# Tuning a minibinder against thioredoxin 2

The binder covers a largely hydrophobic patch on thioredoxin 2 from Mannheimia haemolytica, where aromatic side chains from helices meet a stretch of strand, with polar and charged groups around the rim.

Target sequence: MDYFVNVNEQNFSEVWAAAAQVPTVFHFISPREVASLEMDALLRRISDENPNQFLLATVNCDEQQALAAQFRIQQIPTLYLFAGGQPIDAIQGAVSEQELRIRLANILPKEEELKFQQALELLQDQRYIRSLAAAEISVGK

Starting binder, 63 residues: PPFSPAFGPLSRRDRRYFRRLIRRLRRVGEEELARRLQRLLDAGEVTMADYVEAEIALRRARQ

The binder uses its N-terminal loop and third helix to reach this surface. Each trial makes one or more swaps in the template, meaning the best design so far. Structures and outcomes alike are computed, and none is confirmed by experiment.

## Trial 1: F7->P/Y51->R

Binder loop residue F7 rests on target L67 and Q70, while Y51 in helix 3 meets target W16, F82 and P87. Predicted binding after these swaps is worse than the template's.

P7 only grazes target Q70. R51 hydrogen-bonds to the target's G85 backbone but loses F82. Removing either ring could be the cost.

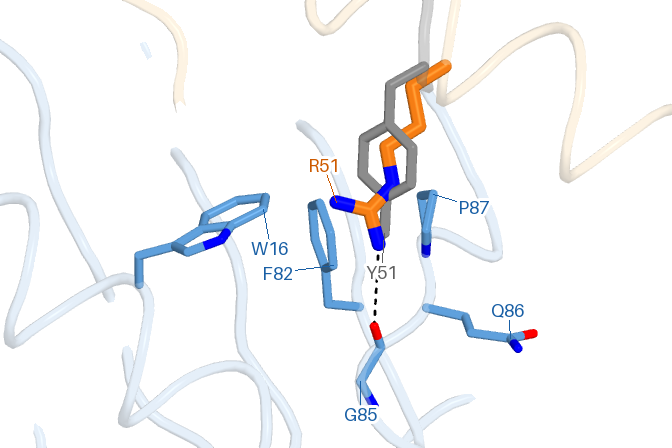
Y51->R near target W16, F82, G85, Q86 and P87, with the old side chain gray, the new one orange and target residues blue. Dashes in these pictures mark polar contacts in a single prediction; the description keeps to bonds found in a majority of the models.

## Trial 2: F3->W/Y51->F

The binder's F3 backbone hydrogen-bonds to target W16, and Y51 lies against target W16, F82 and P87. This mutant should bind much as the template does.

W3 merely brushes target W16, while F51 keeps the tyrosine's partners, suggesting that the hydroxyl is dispensable.

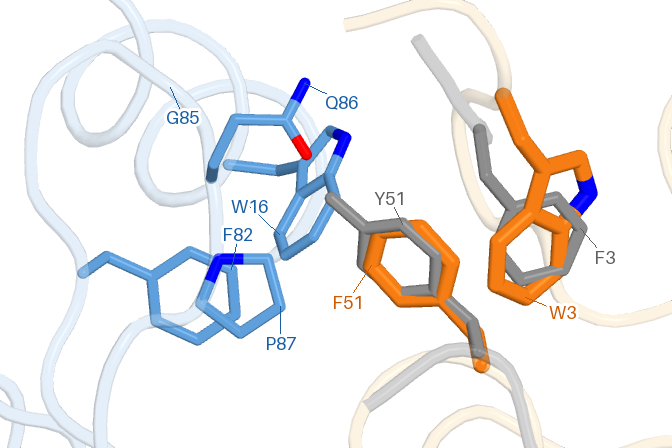
Y51->F and F3->W with target W16, F82, G85, Q86 and P87.

## Trial 3: F7->M

Binder F7 leans on target L67 and Q70. With methionine in place, modelled binding is about the same as the template's.

M7 retains only target Q70, so a ring here seems unnecessary.

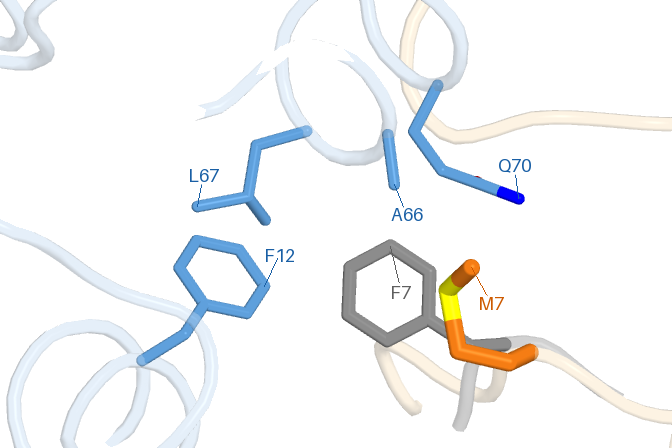
F7->M beside target F12, A66, L67 and Q70.

## Trial 4: P1->D

Binder P1 nestles among target W16, A19, A20 and F82. Predicted binding after the swap is on par with the template's.

D1 finds no lasting partner, so the proline's contacts apparently contribute little.

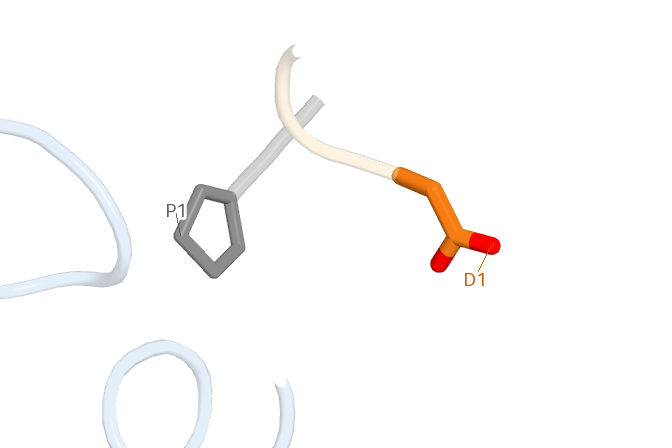
P1->D, with the old binder laid onto the new pose.

## Trial 5: F3->N/Y51->W

Binder F3 offers its backbone to target W16, and Y51 covers target W16, F82 and P87. This mutant should bind less avidly than the template.

W51 keeps those partners, but N3 disengages and binder P1 loses target W16, A20 and F82. Either the polar asparagine or the bulkier ring may unsettle the loop.

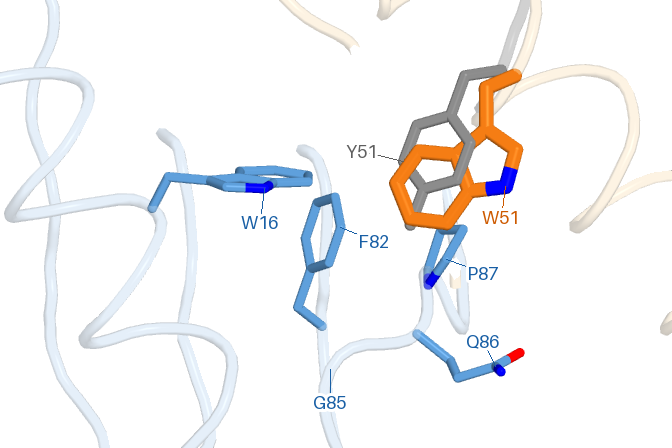
Y51->W among target W16, F82, G85, Q86 and P87.

## Trial 6: T47->D

Just before helix 3, binder T47 touches target Q70 and hydrogen-bonds to target R72. With aspartate in place, computed binding roughly matches the template's.

D47 forms a salt bridge with target R72, perhaps offset by a backbone hydrogen bond lost between binder M48 and target Q70.

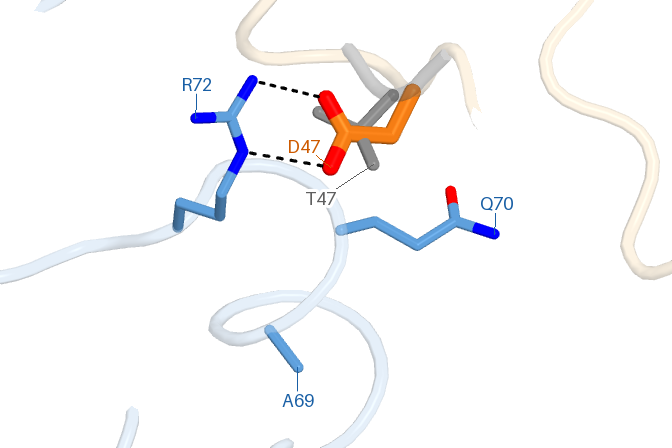
T47->D near target A69, Q70 and R72.

## Trial 7: L40->A

L40, in the binder's second helix, has no stable target contact. Predicted binding after the swap is better than the template's, so A40 is carried forward.

Alanine makes no stable contact either, and the interface contacts do not explain the gain.

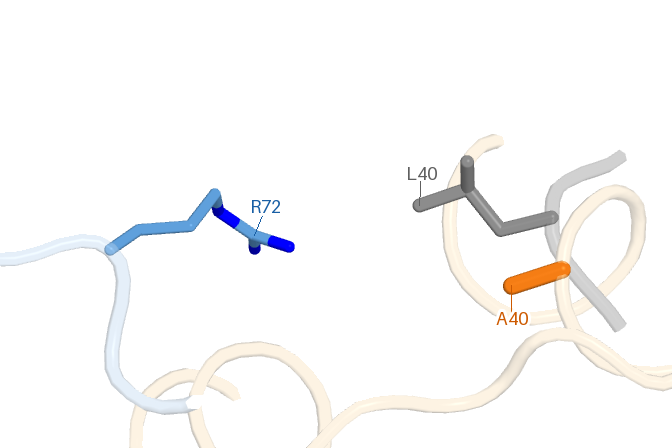
L40->A with target R72.

## Trial 8: F3->I

Binder F3 holds target W16 through a backbone hydrogen bond. The mutant should bind just as the template does.

I3 preserves that bond, which plausibly needs no aromatic side chain.

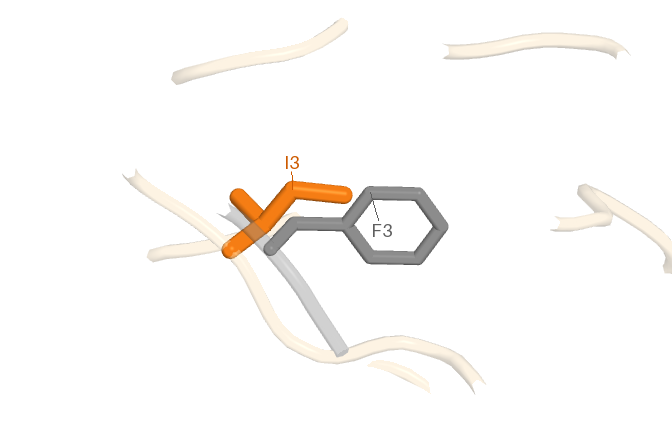
A close-up of F3->I.

## Trial 9: A6->M/R59->H

Binder A6, in the loop, scarcely reaches target Q70, and R59 in helix 3 rests on target I88. With both swaps in place, predicted binding is stronger than the template's, and both are kept.

M6 reaches target F12, L67 and Q70, while H59 stays on target I88. Added hydrophobic packing is a likely reason, though neither swap is tested alone.

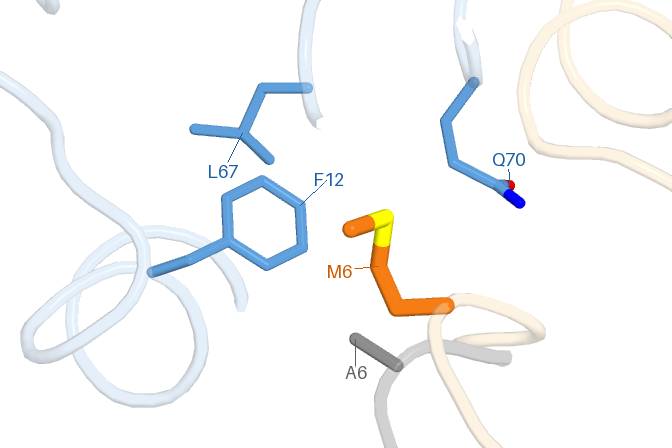
A6->M beside target F12, L67 and Q70.

## Trial 10: P2->L

Binder P2 sits in the loop, just skimming target G85. Modelled binding after the swap is level with the template's.

L2 has no consistent contact, so its extra hydrophobic surface probably goes unused.

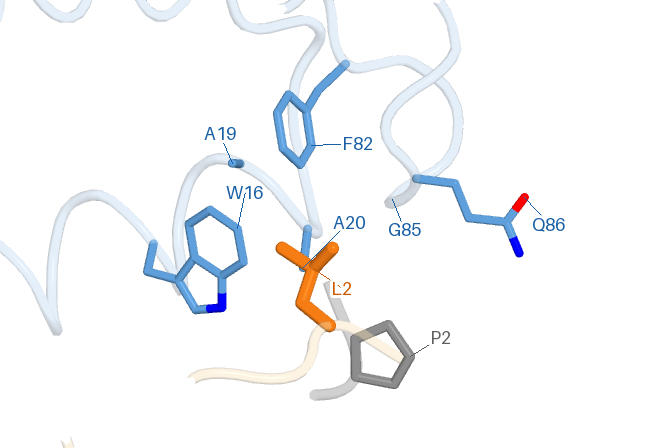
P2->L with target W16, A19, A20, F82, G85 and Q86.

## Trial 11: S4->A

Binder loop residue S4 lies against target W16. The mutant should bind about as well as the template.

A4 touches that ring only faintly, suggesting the serine contact matters little.

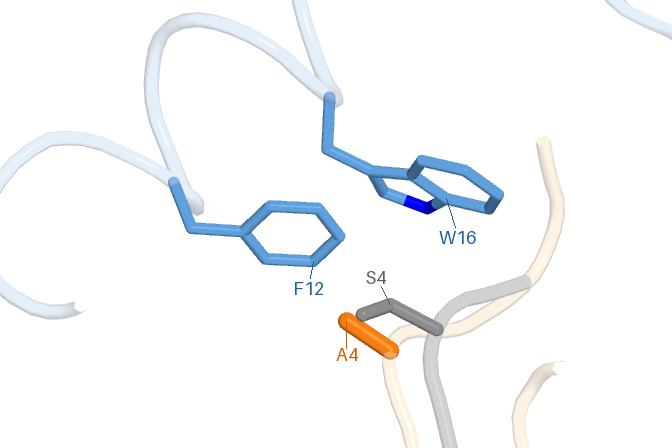
S4->A near target F12 and W16.

## Trial 12: M48->H/V52->I

In binder helix 3, M48 contacts target F12, W16, Q70 and F71, with backbone hydrogen bonds to Q70. Binder V52 meets target Y80 and P87. With these swaps in place, predicted binding is about the same as the template's.

H48 keeps the aromatic neighbours but trades the backbone bonds for a side-chain bond to target Q70. I52 adds target F71 and F82. Gains and losses may cancel.

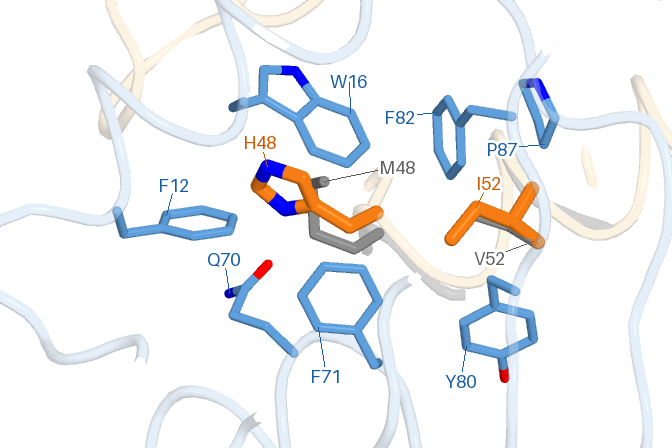
M48->H/V52->I among target F12, W16, Q70, F71, Y80, F82 and P87.

## Trial 13: P1->M/M48->H

Binder P1 touches target W16, A19, A20 and F82. M48 sits against target F12, W16 and F71, its backbone bonded to target Q70. Computed binding after these swaps is better than the template's, and both carry forward.

M1 keeps proline's partners and adds target G85. H48 now bonds to target Q70 through both side chain and backbone, and the binder's P2 backbone bonds to target W16. Since H48 brought no gain alongside I52, the benefit may come from M1 or from the pairing.

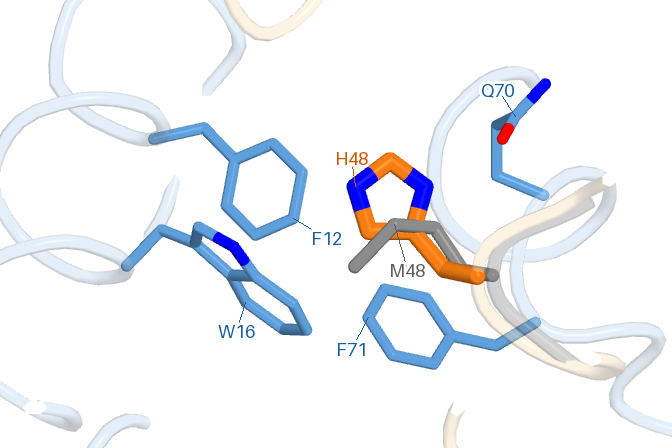
M48->H with target F12, W16, Q70 and F71.

## Trial 14: D50->N/E55->R

On binder helix 3, D50 forms a salt bridge with target R72, and E55 rests on target P87. This mutant should bind less avidly than the template.

N50 hardly engages target R72, while R55 keeps target P87 and hydrogen-bonds to target Q86. The lost salt bridge is a plausible cause, but so is replacing the glutamate.

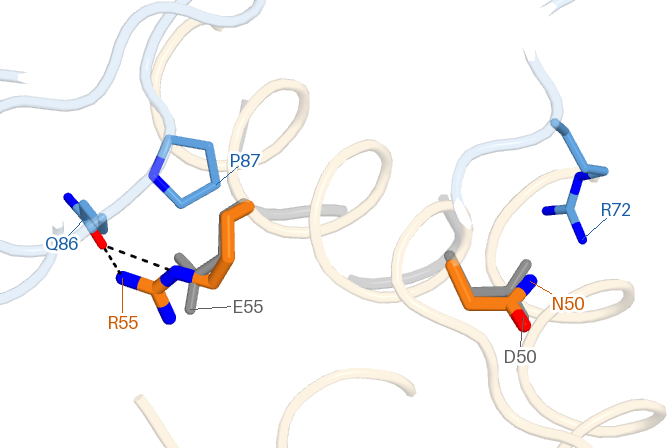
D50->N/E55->R near target R72, Q86 and P87.

## Trial 15: M6->F/H48->Q

Binder M6 now lies on target F12, S13 and W16, while H48 sits among the target's aromatics and bonds to its Q70. With these swaps in place, expected binding is weaker than the template's.

F6 keeps target F12 but shifts toward target E9, A66, L67 and Q70. Q48 lacks histidine's side-chain bond, and binder M1 loses target A19, F82 and G85. Either the missing bond or a rearranged loop could be responsible.

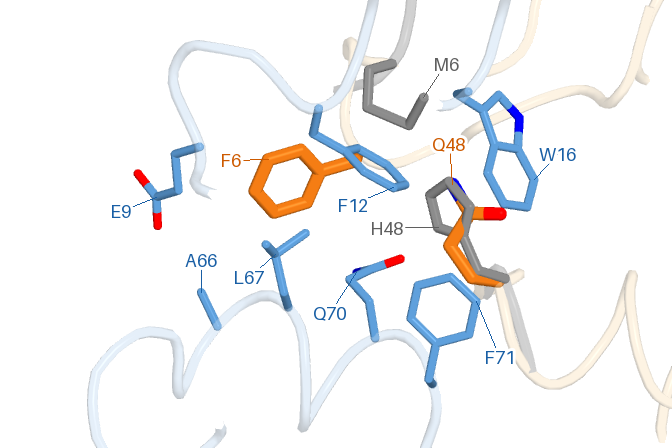
M6->F/H48->Q with target E9, F12, W16, A66, L67, Q70 and F71.

## Trial 16: A49->R/R60->K

Binder A49 tucks against target F71 and R72 and bonds backbone to backbone with target Q70. Farther along helix 3, R60 pairs with target D89, near the like-charged target R103. Predicted binding after these swaps is far worse than the template's.

K60 keeps both charge interactions. R49 bonds to the target's R72 backbone but loses the link to Q70. Crowding at position 49 seems the likelier cause, although the swaps are not separated.

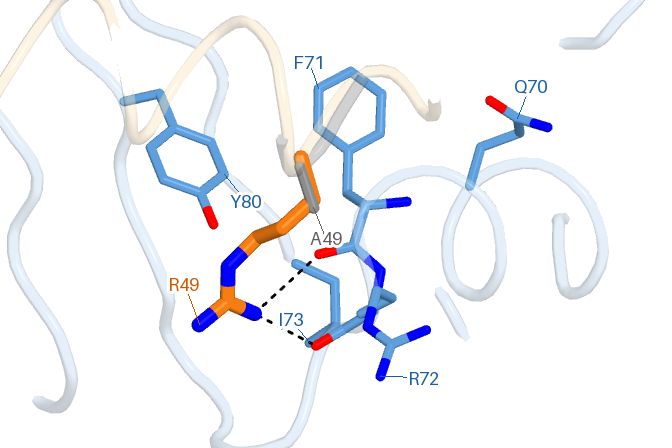
A49->R beside target Q70, F71, R72, I73 and Y80.

## Trial 17: E55->D

Binder E55 lies against target P87. The mutant should bind far less avidly than the template.

D55 still touches target P87, but binder P2 loses its bond to target W16, and M6 leaves target S13 and W16. Charge is unchanged, so glutamate's reach may matter, though the local contacts do not explain so large a drop.

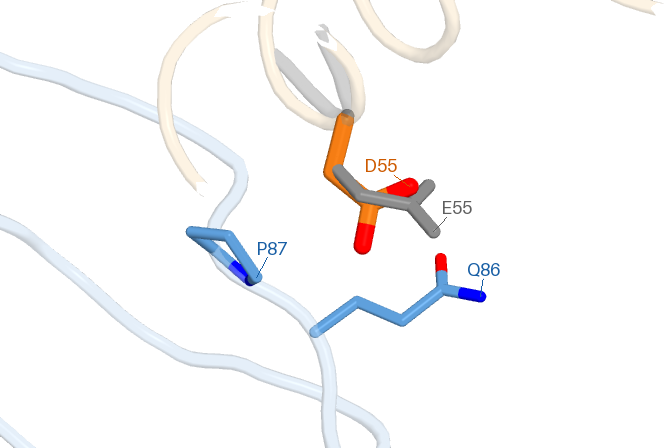
E55->D near target Q86 and P87.

## The final design

The best design comes from trial 13. It carries P1->M/A6->M/L40->A/M48->H/R59->H and is predicted to bind far better than the start.

Final sequence: MPFSPMFGPLSRRDRRYFRRLIRRLRRVGEEELARRLQRALDAGEVTHADYVEAEIALHRARQ

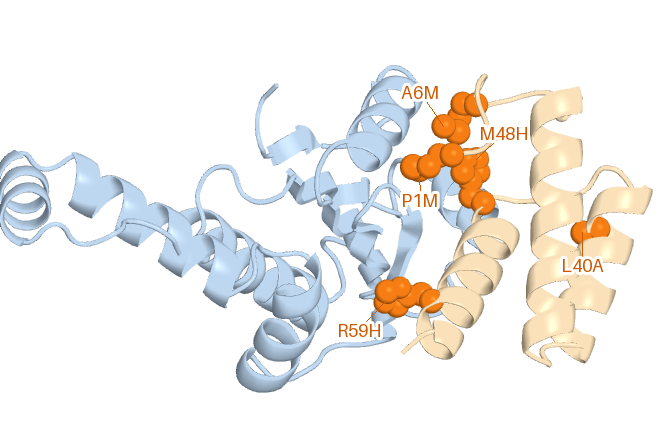
The final complex, with the target pale blue, the binder pale orange and side chains that differ from the start as orange spheres.

## What this target wants

The predictions favor a helix anchored by backbone hydrogen bonds from binder positions 48 and 49 to target Q70. Histidine or methionine at 48 fits against target F12, W16 and F71, with a small alanine at 49. An aromatic Y51 (phenylalanine appears tolerated) and aliphatic V52 and I56 cover the surface around target P87, with glutamate preferred at 55 and H59 against target I88. At the rim, binder D50 and E53 pair with target R72, and binder R60 with target D89.

In the binder's loop, the favored designs place flexible, hydrophobic methionines at 1 and 6 around target W16, though each arrives with another swap. Positions 2, 3, 4 and 7 tolerate the single swaps tried, and alanine at 40 helps for unclear reasons.

The predictions argue most directly against shortening binder E55 to aspartate. Paired swaps also caution against arginine at 49, 51 or 55, tryptophan at 51, neutralizing D50, and combining phenylalanine at 6 with glutamine at 48.